# A minibinder for the aspartate carbamoyltransferase regulatory chain

Target, the regulatory chain (possibly a single domain of it) from a Candidatus Woesearchaeota archaeon: MSEIKKEIKIPPIKEGIAIDHIPKNHALKVAQILSLGKEEGMVTVGMNLVSPKMKSKDVLKIEGRDLSDSELNKISIIAPDATVSFIKDYKVEEKIKVQLPKKVENIVKCNNPRCITRHQDVSTRFHVVNKKPLKLRCHYCEKNLLGDEIELI

Starting binder, 66 residues: DDKVYIFIFSKYINKDGEERVRAVVEVYGPKPLRVILSGILPERVVNVLIKAWKLARLDLPVKNVQ

Folding the sequences together gives this model.
């Protein structure tokens, strides 16, 4: 029997954020969105954890970090069902569920070579056609982007 | 795969007073593994995460097999 015999321990943090319900194998992309570097304290990444809700999930816990609205919008593209806990004094002070905005502006590239956004200084804009699976339609050229075609700026 | 991976990145001060990063990688599954990476993972926690993730995708840490 080579199964885990003891409880998996994720160390607590005094203050910062915890991002839960990240799709399996997407925690590192979320970390990239946050440009995690030298200003943070402890960073814990859990991968392939058991989730009753999703079967498996990733988690990210970052000491000494907050989130901007822009960062939350980018996370919602990668992890549309994610929850964020804001921690202070070792306690969850606030918990939110990320929300995919109705209009996705200046966070996704359009891959149509004829799109105006590839030739002029025009910020990209997409409409959310469907959330599950995620489907975006370019405001300008009307091309649809699905799943792995979606590339963040 | 069925393995659970925990990566814990923390800062420490080395003997020369320089800030460094320690990464602890724990793998839970049929062949449990714990690897400690210390030293110059310079200011970019993202780069440390990418390296640790590549190690976790292998059944064995490349050069740090116990």
């Amino acid at each position: 029997m080579s199964e885990i015999k003891k409880e998996i321990k994720i160390p607590p943090i005094k203050e910062g954020i915890a991002i839960d319900h990240i799709p399996k194998n997407h925690a590192l992309k979320v970390a990239q969105i946050l440009s995690l570097g030298k200003e943070e304290g402890m960073v814990t990444v859990g991968m392939n954890l058991v989730s009753p809700k999703m079967k498996s999930k990733d988690v990210l816990k970052i000491e000494g970090r907050d989130l901007s609205d822009s960062e939350l919008n980018k996370i919602s593209i990668i992890a549309p069902d994610a929850t964020v806990s804001f921690i202070k004094d070792y306690k969850v002070e606030e918990k939110i569920k990320v929300q995919l905005p109705k209009k996705v502006e200046n966070i996704v590239k359009c891959n149509n070579p004829r799109c105006i956004t590839r030739h002029q200084d025009v910020s990209t804009r997409f409409h959310v056609v469907n959330k599950k699976p995620l489907k975006l339609r370019c405001h300008y050229c009307e091309k649809n982007l699905l799943g792995d075609e979606i590339e963040l700026i | 795969d069925d393995k659970v991976y925990i990566f814990i990145f923390s800062k420490y001060i080395n003997k020369d007073g320089e800030e460094r990063v320690r990464a602890v990688v724990e793998v839970y599954g049929p062949k449990p593994l714990r690897v400690i990476l210390s030293g110059i993972l310079p200011e970019r926690v993202v780069n440390v995460l990418i390296k640790a993730w590549k190690l976790a995708r292998l059944d064995l840490p490349v050069k740090n097999v116990q």

The site centers on a target strand running from Val43 to Leu49. The binder's first strand pairs with it, with binder Tyr5, Phe7 and Phe9 making backbone hydrogen bonds to target Met47, Val45 and Val43, respectively. Around this pairing, binder Val4, Ile6 and Tyr28 touch target Ile8, binder Lys11 reaches the target loop around Lys38, and Trp53 of the binder helix rests on target Leu28 and Met47.

All structures here are predictions, and the outcomes are computed from them rather than measured. Each design adds one mutation to the working design, the best so far, and is compared with it.

## The paired strand and its ends

K3Y ranks worse than the starting binder. Lys3 sits in the loop before the first strand and hydrogen-bonds through its backbone to target Asn48. Tyrosine could make the same bond, yet the complex can no longer be modelled with confidence, so the contacts do not explain the loss.

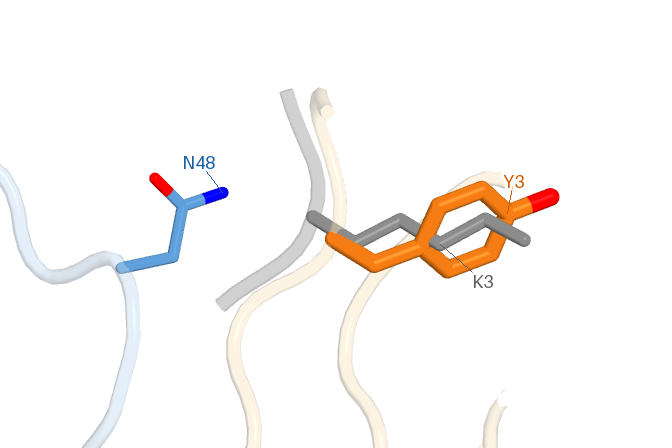
K3Y near target Asn48, with the old side chain in gray, the new one in orange and target residues in blue. Dashes in these pictures mark polar contacts in a single prediction; only those that persist from model to model count as bonds in the text.

V4L is computed to be strongly unfavorable. Val4 lies against target Ile8 and Leu49, and with leucine no reliable binding mode emerges. Valine branches at its beta carbon, which suits a strand, while the longer leucine may fit poorly between these two target side chains.

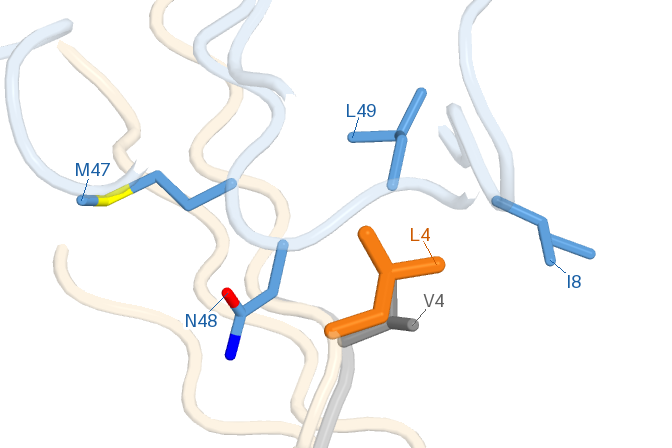
V4L with target Ile8, Met47, Asn48 and Leu49.

K11V gives a much poorer predicted binder. Lys11 lies along target Lys38 and hydrogen-bonds to the backbone of target Lys38 and Glu40. The valine variant has no dependable placement, plausibly because a short hydrocarbon side chain has nothing to donate to that loop.

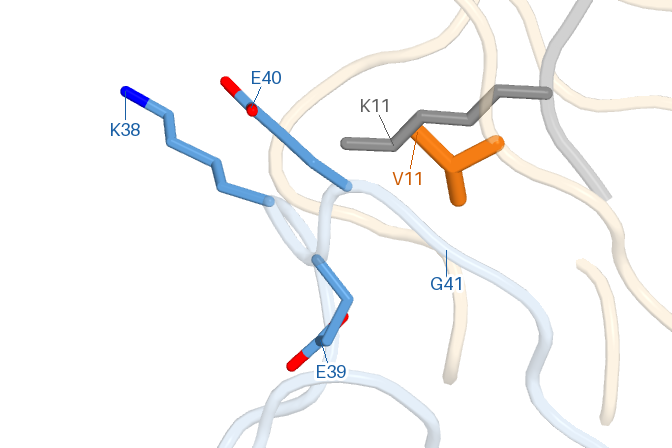
K11V beside target Lys38, Glu39, Glu40 and Gly41.

With F7Y, the design ranks far worse. Phe7 sits in the middle of the pairing, its ring against target Val45 and Met47. Adding a hydroxyl leaves the docking uncertain, which suggests that this greasy spot accepts a polar group poorly. The starting binder remains the working design.

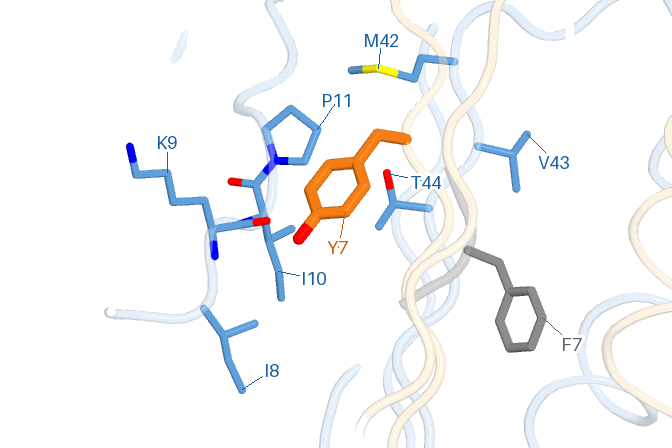
F7Y, laid onto the earlier design's pose, with target residues including Pro11, Met42, Val43 and Thr44.

## The binder helix and tail

L49I is computed to be strongly favorable. Leu49, in the binder helix, has no consistent contact with the target, whereas isoleucine meets target Leu28 and Val45. The binder shifts, and its Val46 also comes to rest on target Ala31. The two side chains are isomers, so the gain probably comes from shape, with the relocated branch helping the helix settle onto a hydrophobic surface. L49I enters the working design.

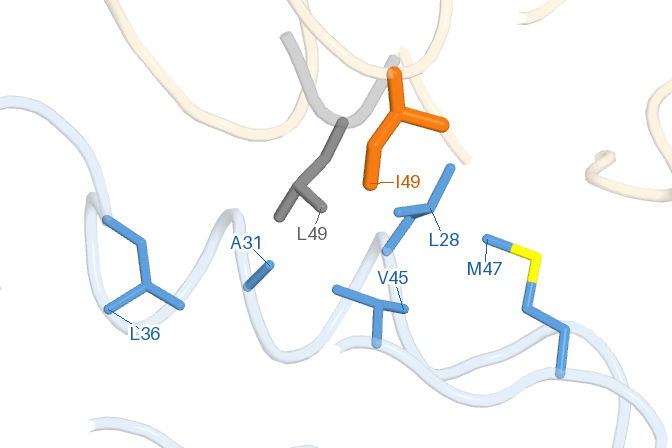
L49I among target Leu28, Ala31, Leu36, Val45 and Met47.

V65I ranks about the same and is not kept. In the binder's C-terminal tail, neither valine nor isoleucine stays in contact with the target, so the extra carbon appears to have nothing to act on.

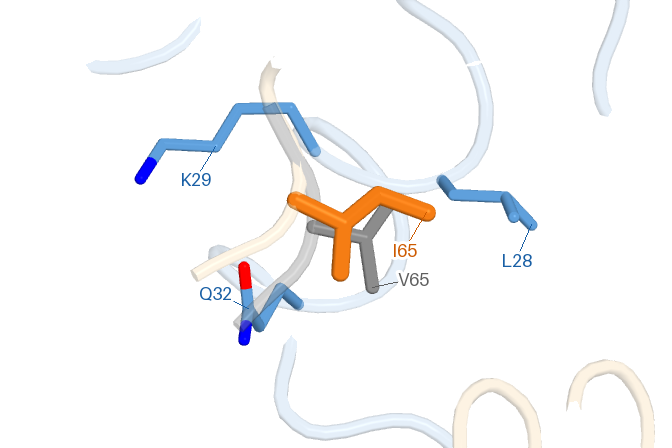
V65I with target Leu28, Lys29 and Gln32.

## The sheet and the target's Lys38 loop

F7K makes a far poorer predicted binder. Lysine removes the ring that covers target Val45 and Met47, and the model finds no convincing arrangement for the complex. As with tyrosine, the likely difficulty is a polar group on a nonpolar patch, this time with a full charge.

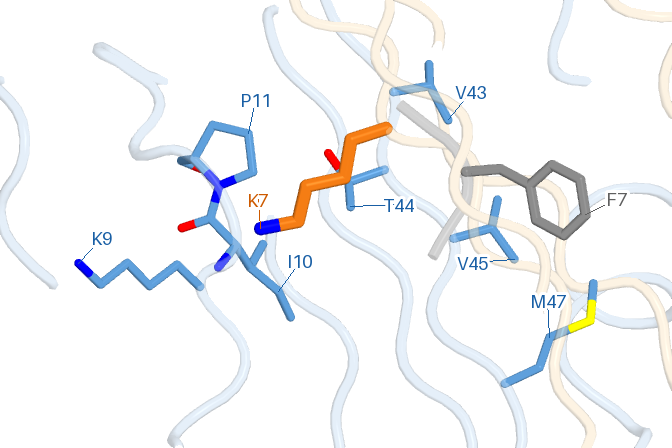
F7K, laid onto the earlier design's pose, with target residues including Val43, Val45 and Met47.

K11R ranks better. Arginine retains lysine's hydrogen bonds to the backbone of target Lys38 and Glu40, adds one to target Gly37, and lies against target Lys38. Elsewhere, binder Arg44 gains a hydrogen bond to the backbone of target Ser35. The guanidinium group spreads its donors over a broad tip, which probably suits a loop presenting several carbonyls. The working design now carries L49I and K11R.

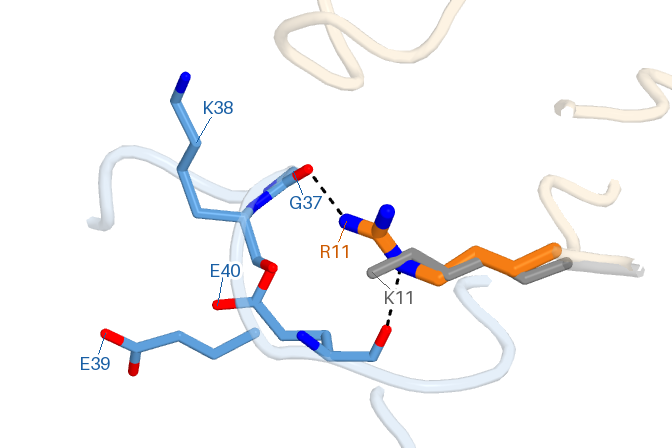
K11R beside target Gly37, Lys38, Glu39 and Glu40.

F7Y, made on this updated binder, is again computed to be strongly unfavorable. Phe7 still covers target Val45 and Met47, and tyrosine again leaves the binding mode unresolved. The gains elsewhere do not appear to offset a hydroxyl here.

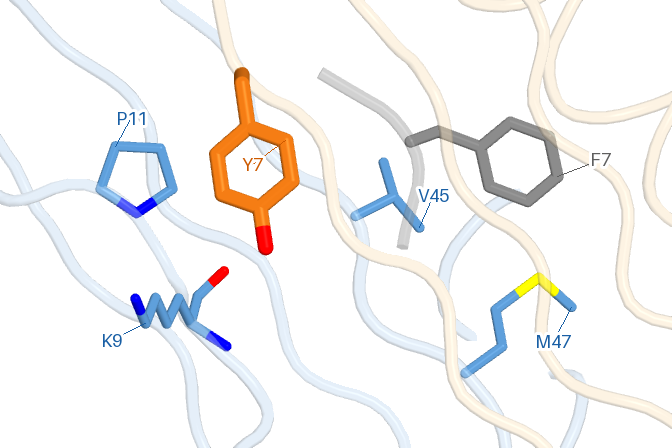
F7Y, laid onto the earlier design's pose, with target Lys9, Pro11, Val45 and Met47.

The I6A design ranks far worse. Ile6 points from the opposite face of the strand to Phe7 and touches target Ile8. With alanine, the binder cannot be placed reliably. A lone methyl probably leaves a gap, and alanine also favors strands less than isoleucine does.

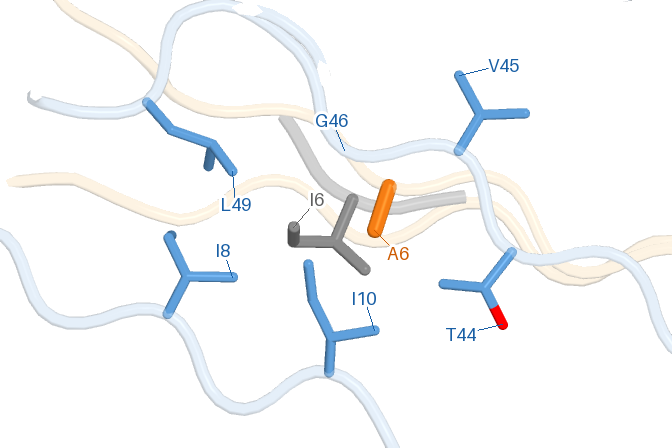
I6A with target Ile8, Ile10, Thr44, Val45, Gly46 and Leu49.

Y28L is a much poorer predicted binder. Tyr28, on the binder's second strand, leans on target Ile8, but leucine makes no lasting contact. Binder Val4 also loses target Ile8, and binder Arg44 loses its bond to target Ser35. The broad ring may help hold the target's N-terminal segment against the binder sheet, with effects beyond its own contact.

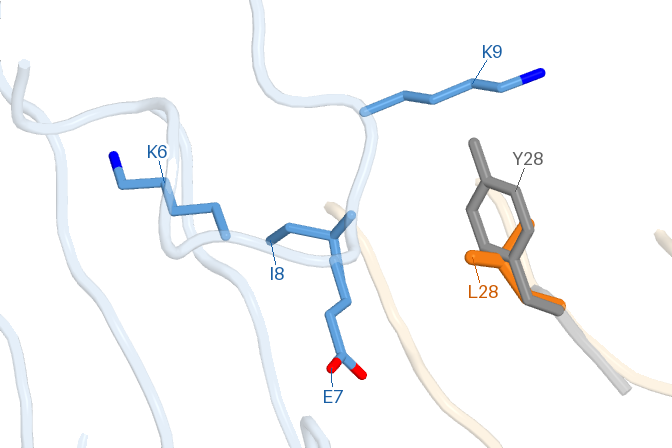
Y28L near target Lys6, Glu7, Ile8 and Lys9.

F9H is computed to be highly unfavorable. Phe9 pairs with target Val43 through the backbone and also packs against it. Histidine keeps a flat ring, but the predicted complex becomes unreliable, perhaps because its smaller, polar ring is a poor partner for valine.

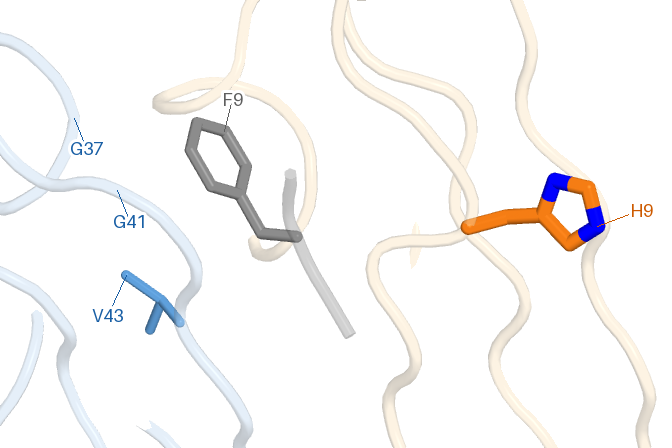
F9H, laid onto the earlier design's pose, with target Gly37, Gly41 and Val43.

R11I also ranks far below the working design. It removes the side chain that bonds to the backbone of target Gly37, Lys38 and Glu40, and no trustworthy docking results. Together with the valine result, this suggests that the loop needs a long, positively charged donor, for which hydrophobic bulk is no substitute.

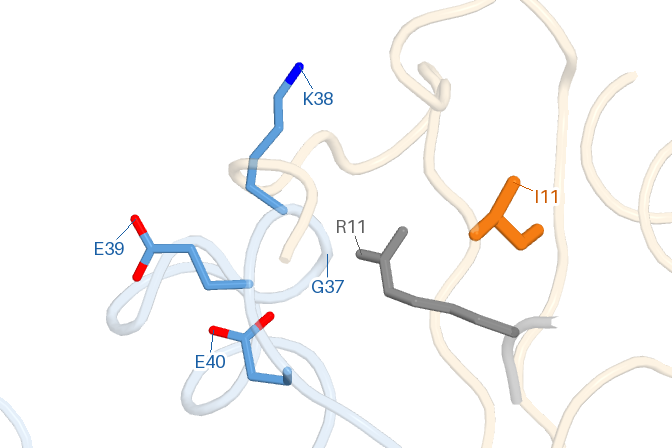
R11I beside target Gly37, Lys38, Glu39 and Glu40.

## The helix face and the interface rim

N47D yields a better predicted binder. Asn47 in the binder helix makes no persistent target contact, and aspartate only grazes target Gln32, so direct contact hardly explains the gain. The binder shifts, bringing its Phe9 and Val46 onto target Leu36 and its Pro42 onto target Lys38. In exchange, binder Val4 leaves target Leu49, binder Ile8 leaves target Pro11, and binder Arg11 loses its bond to the backbone of target Lys38.

The benefit may come from this reseating, or from a negative charge near a target helix that carries Lys29. N47D joins L49I and K11R in the working design.

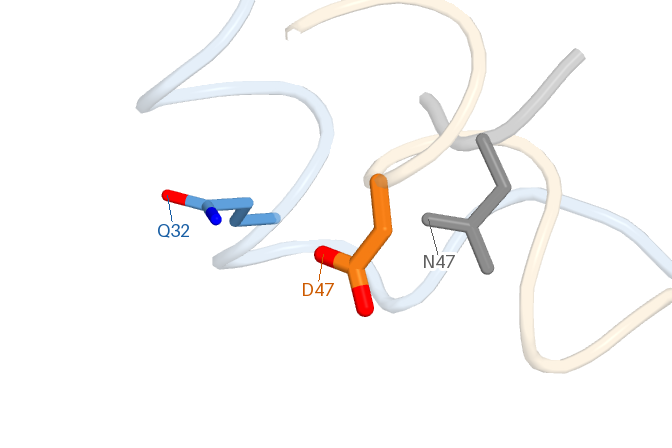
N47D next to target Gln32.

I6L is computed to be roughly neutral and is not carried forward. Leucine trades isoleucine's contact with target Ile8 for one with target Thr44. Set beside the alanine result, this suggests that hydrophobic size matters more at position 6 than the exact branching.

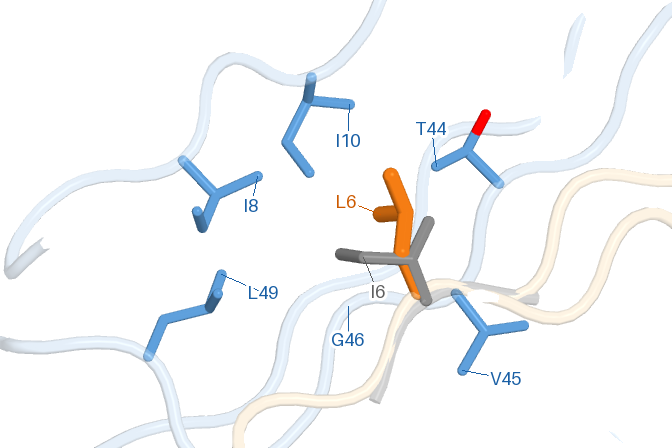
I6L among target Ile8, Ile10, Thr44, Val45, Gly46 and Leu49.

For P42F, the ranking is far worse. Pro42 in the binder helix sits against target Lys38, while phenylalanine meets target Gly37 instead. Binder Val46 loses target Ala31 and Leu36, and binder Ile50 loses target Gln32. Binder Val4 and Ile8 regain target Leu49 and Pro11, and binder Arg11 touches target Glu39, but these do not compensate. The large ring probably levers the helix away from the target.

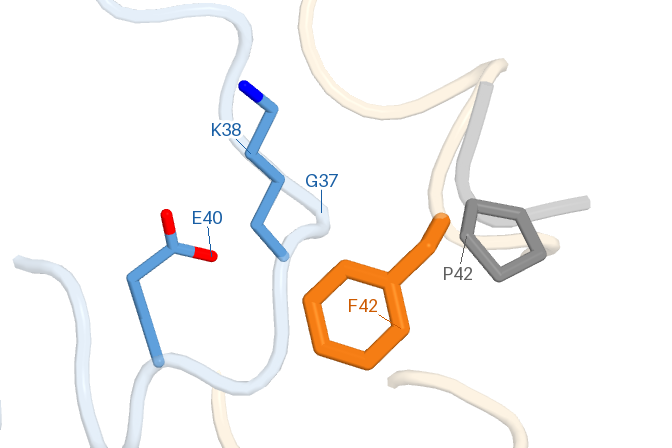
P42F with target Gly37, Lys38 and Glu40.

P30Y is computed to be strongly unfavorable. Pro30, in a binder loop, only brushes target Met1, and tyrosine finds no stable partner. Farther away, binder Phe9 and Val46 lose target Leu36, and binder Ile50 loses target Leu28. Binder Val4 and Ile8 return to target Leu49 and Pro11, and binder Arg11 bonds to the backbone of target Gly37. The local contact is too slight to explain this, but proline's rigidity may help set how the binder sits.

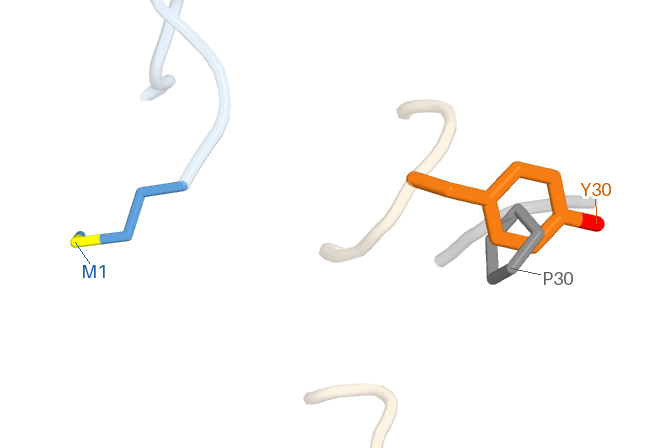
P30Y near target Met1.

## The resulting interface

The best design carries K11R, N47D and L49I. It ranks far better than the starting binder, and its interface is predicted with confidence.

Final binder: DDKVYIFIFSRYINKDGEERVRAVVEVYGPKPLRVILSGILPERVVDVIIKAWKLARLDLPVKNVQ

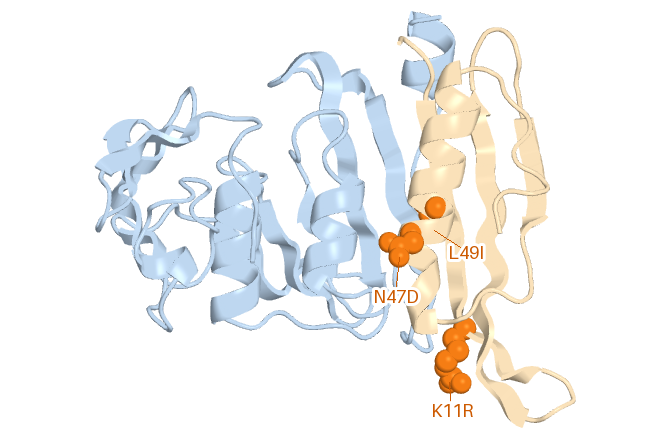
The whole final complex, with the target in pale blue, the binder in pale orange and the side chains that differ from the start as orange spheres.

## What the target wants from a binder

The predictions favor a strand that pairs through binder positions 5, 7 and 9 with target Met47, Val45 and Val43. Phenylalanine is the preferred side chain among those tried at 7 and 9, where it covers target Val45, Met47, Val43 and Leu36. Around target Ile8, the models favor compact valine at 4, isoleucine or leucine at 6, and the tyrosine ring at 28.

Position 11 is predicted to need a long, positive side chain, with arginine ahead of lysine. In the final model, Arg11 forms a salt bridge with target Glu40 in place of its earlier bonds to the loop backbone.

The models also favor a hydrophobic helix face, with binder Val46, Ile49, Ile50 and Trp53 spread over target Leu28, Ala31, Gln32, Leu36 and Met47. Isoleucine in place of leucine at 49 gives the largest computed gain, and aspartate is preferred to asparagine at 47.

The predictions argue against polar or charged groups at 7 and 9, branched hydrophobic residues at 11, leucine at 4 or 28, alanine at 6, and aromatic replacements for Lys3, Pro30 or Pro42.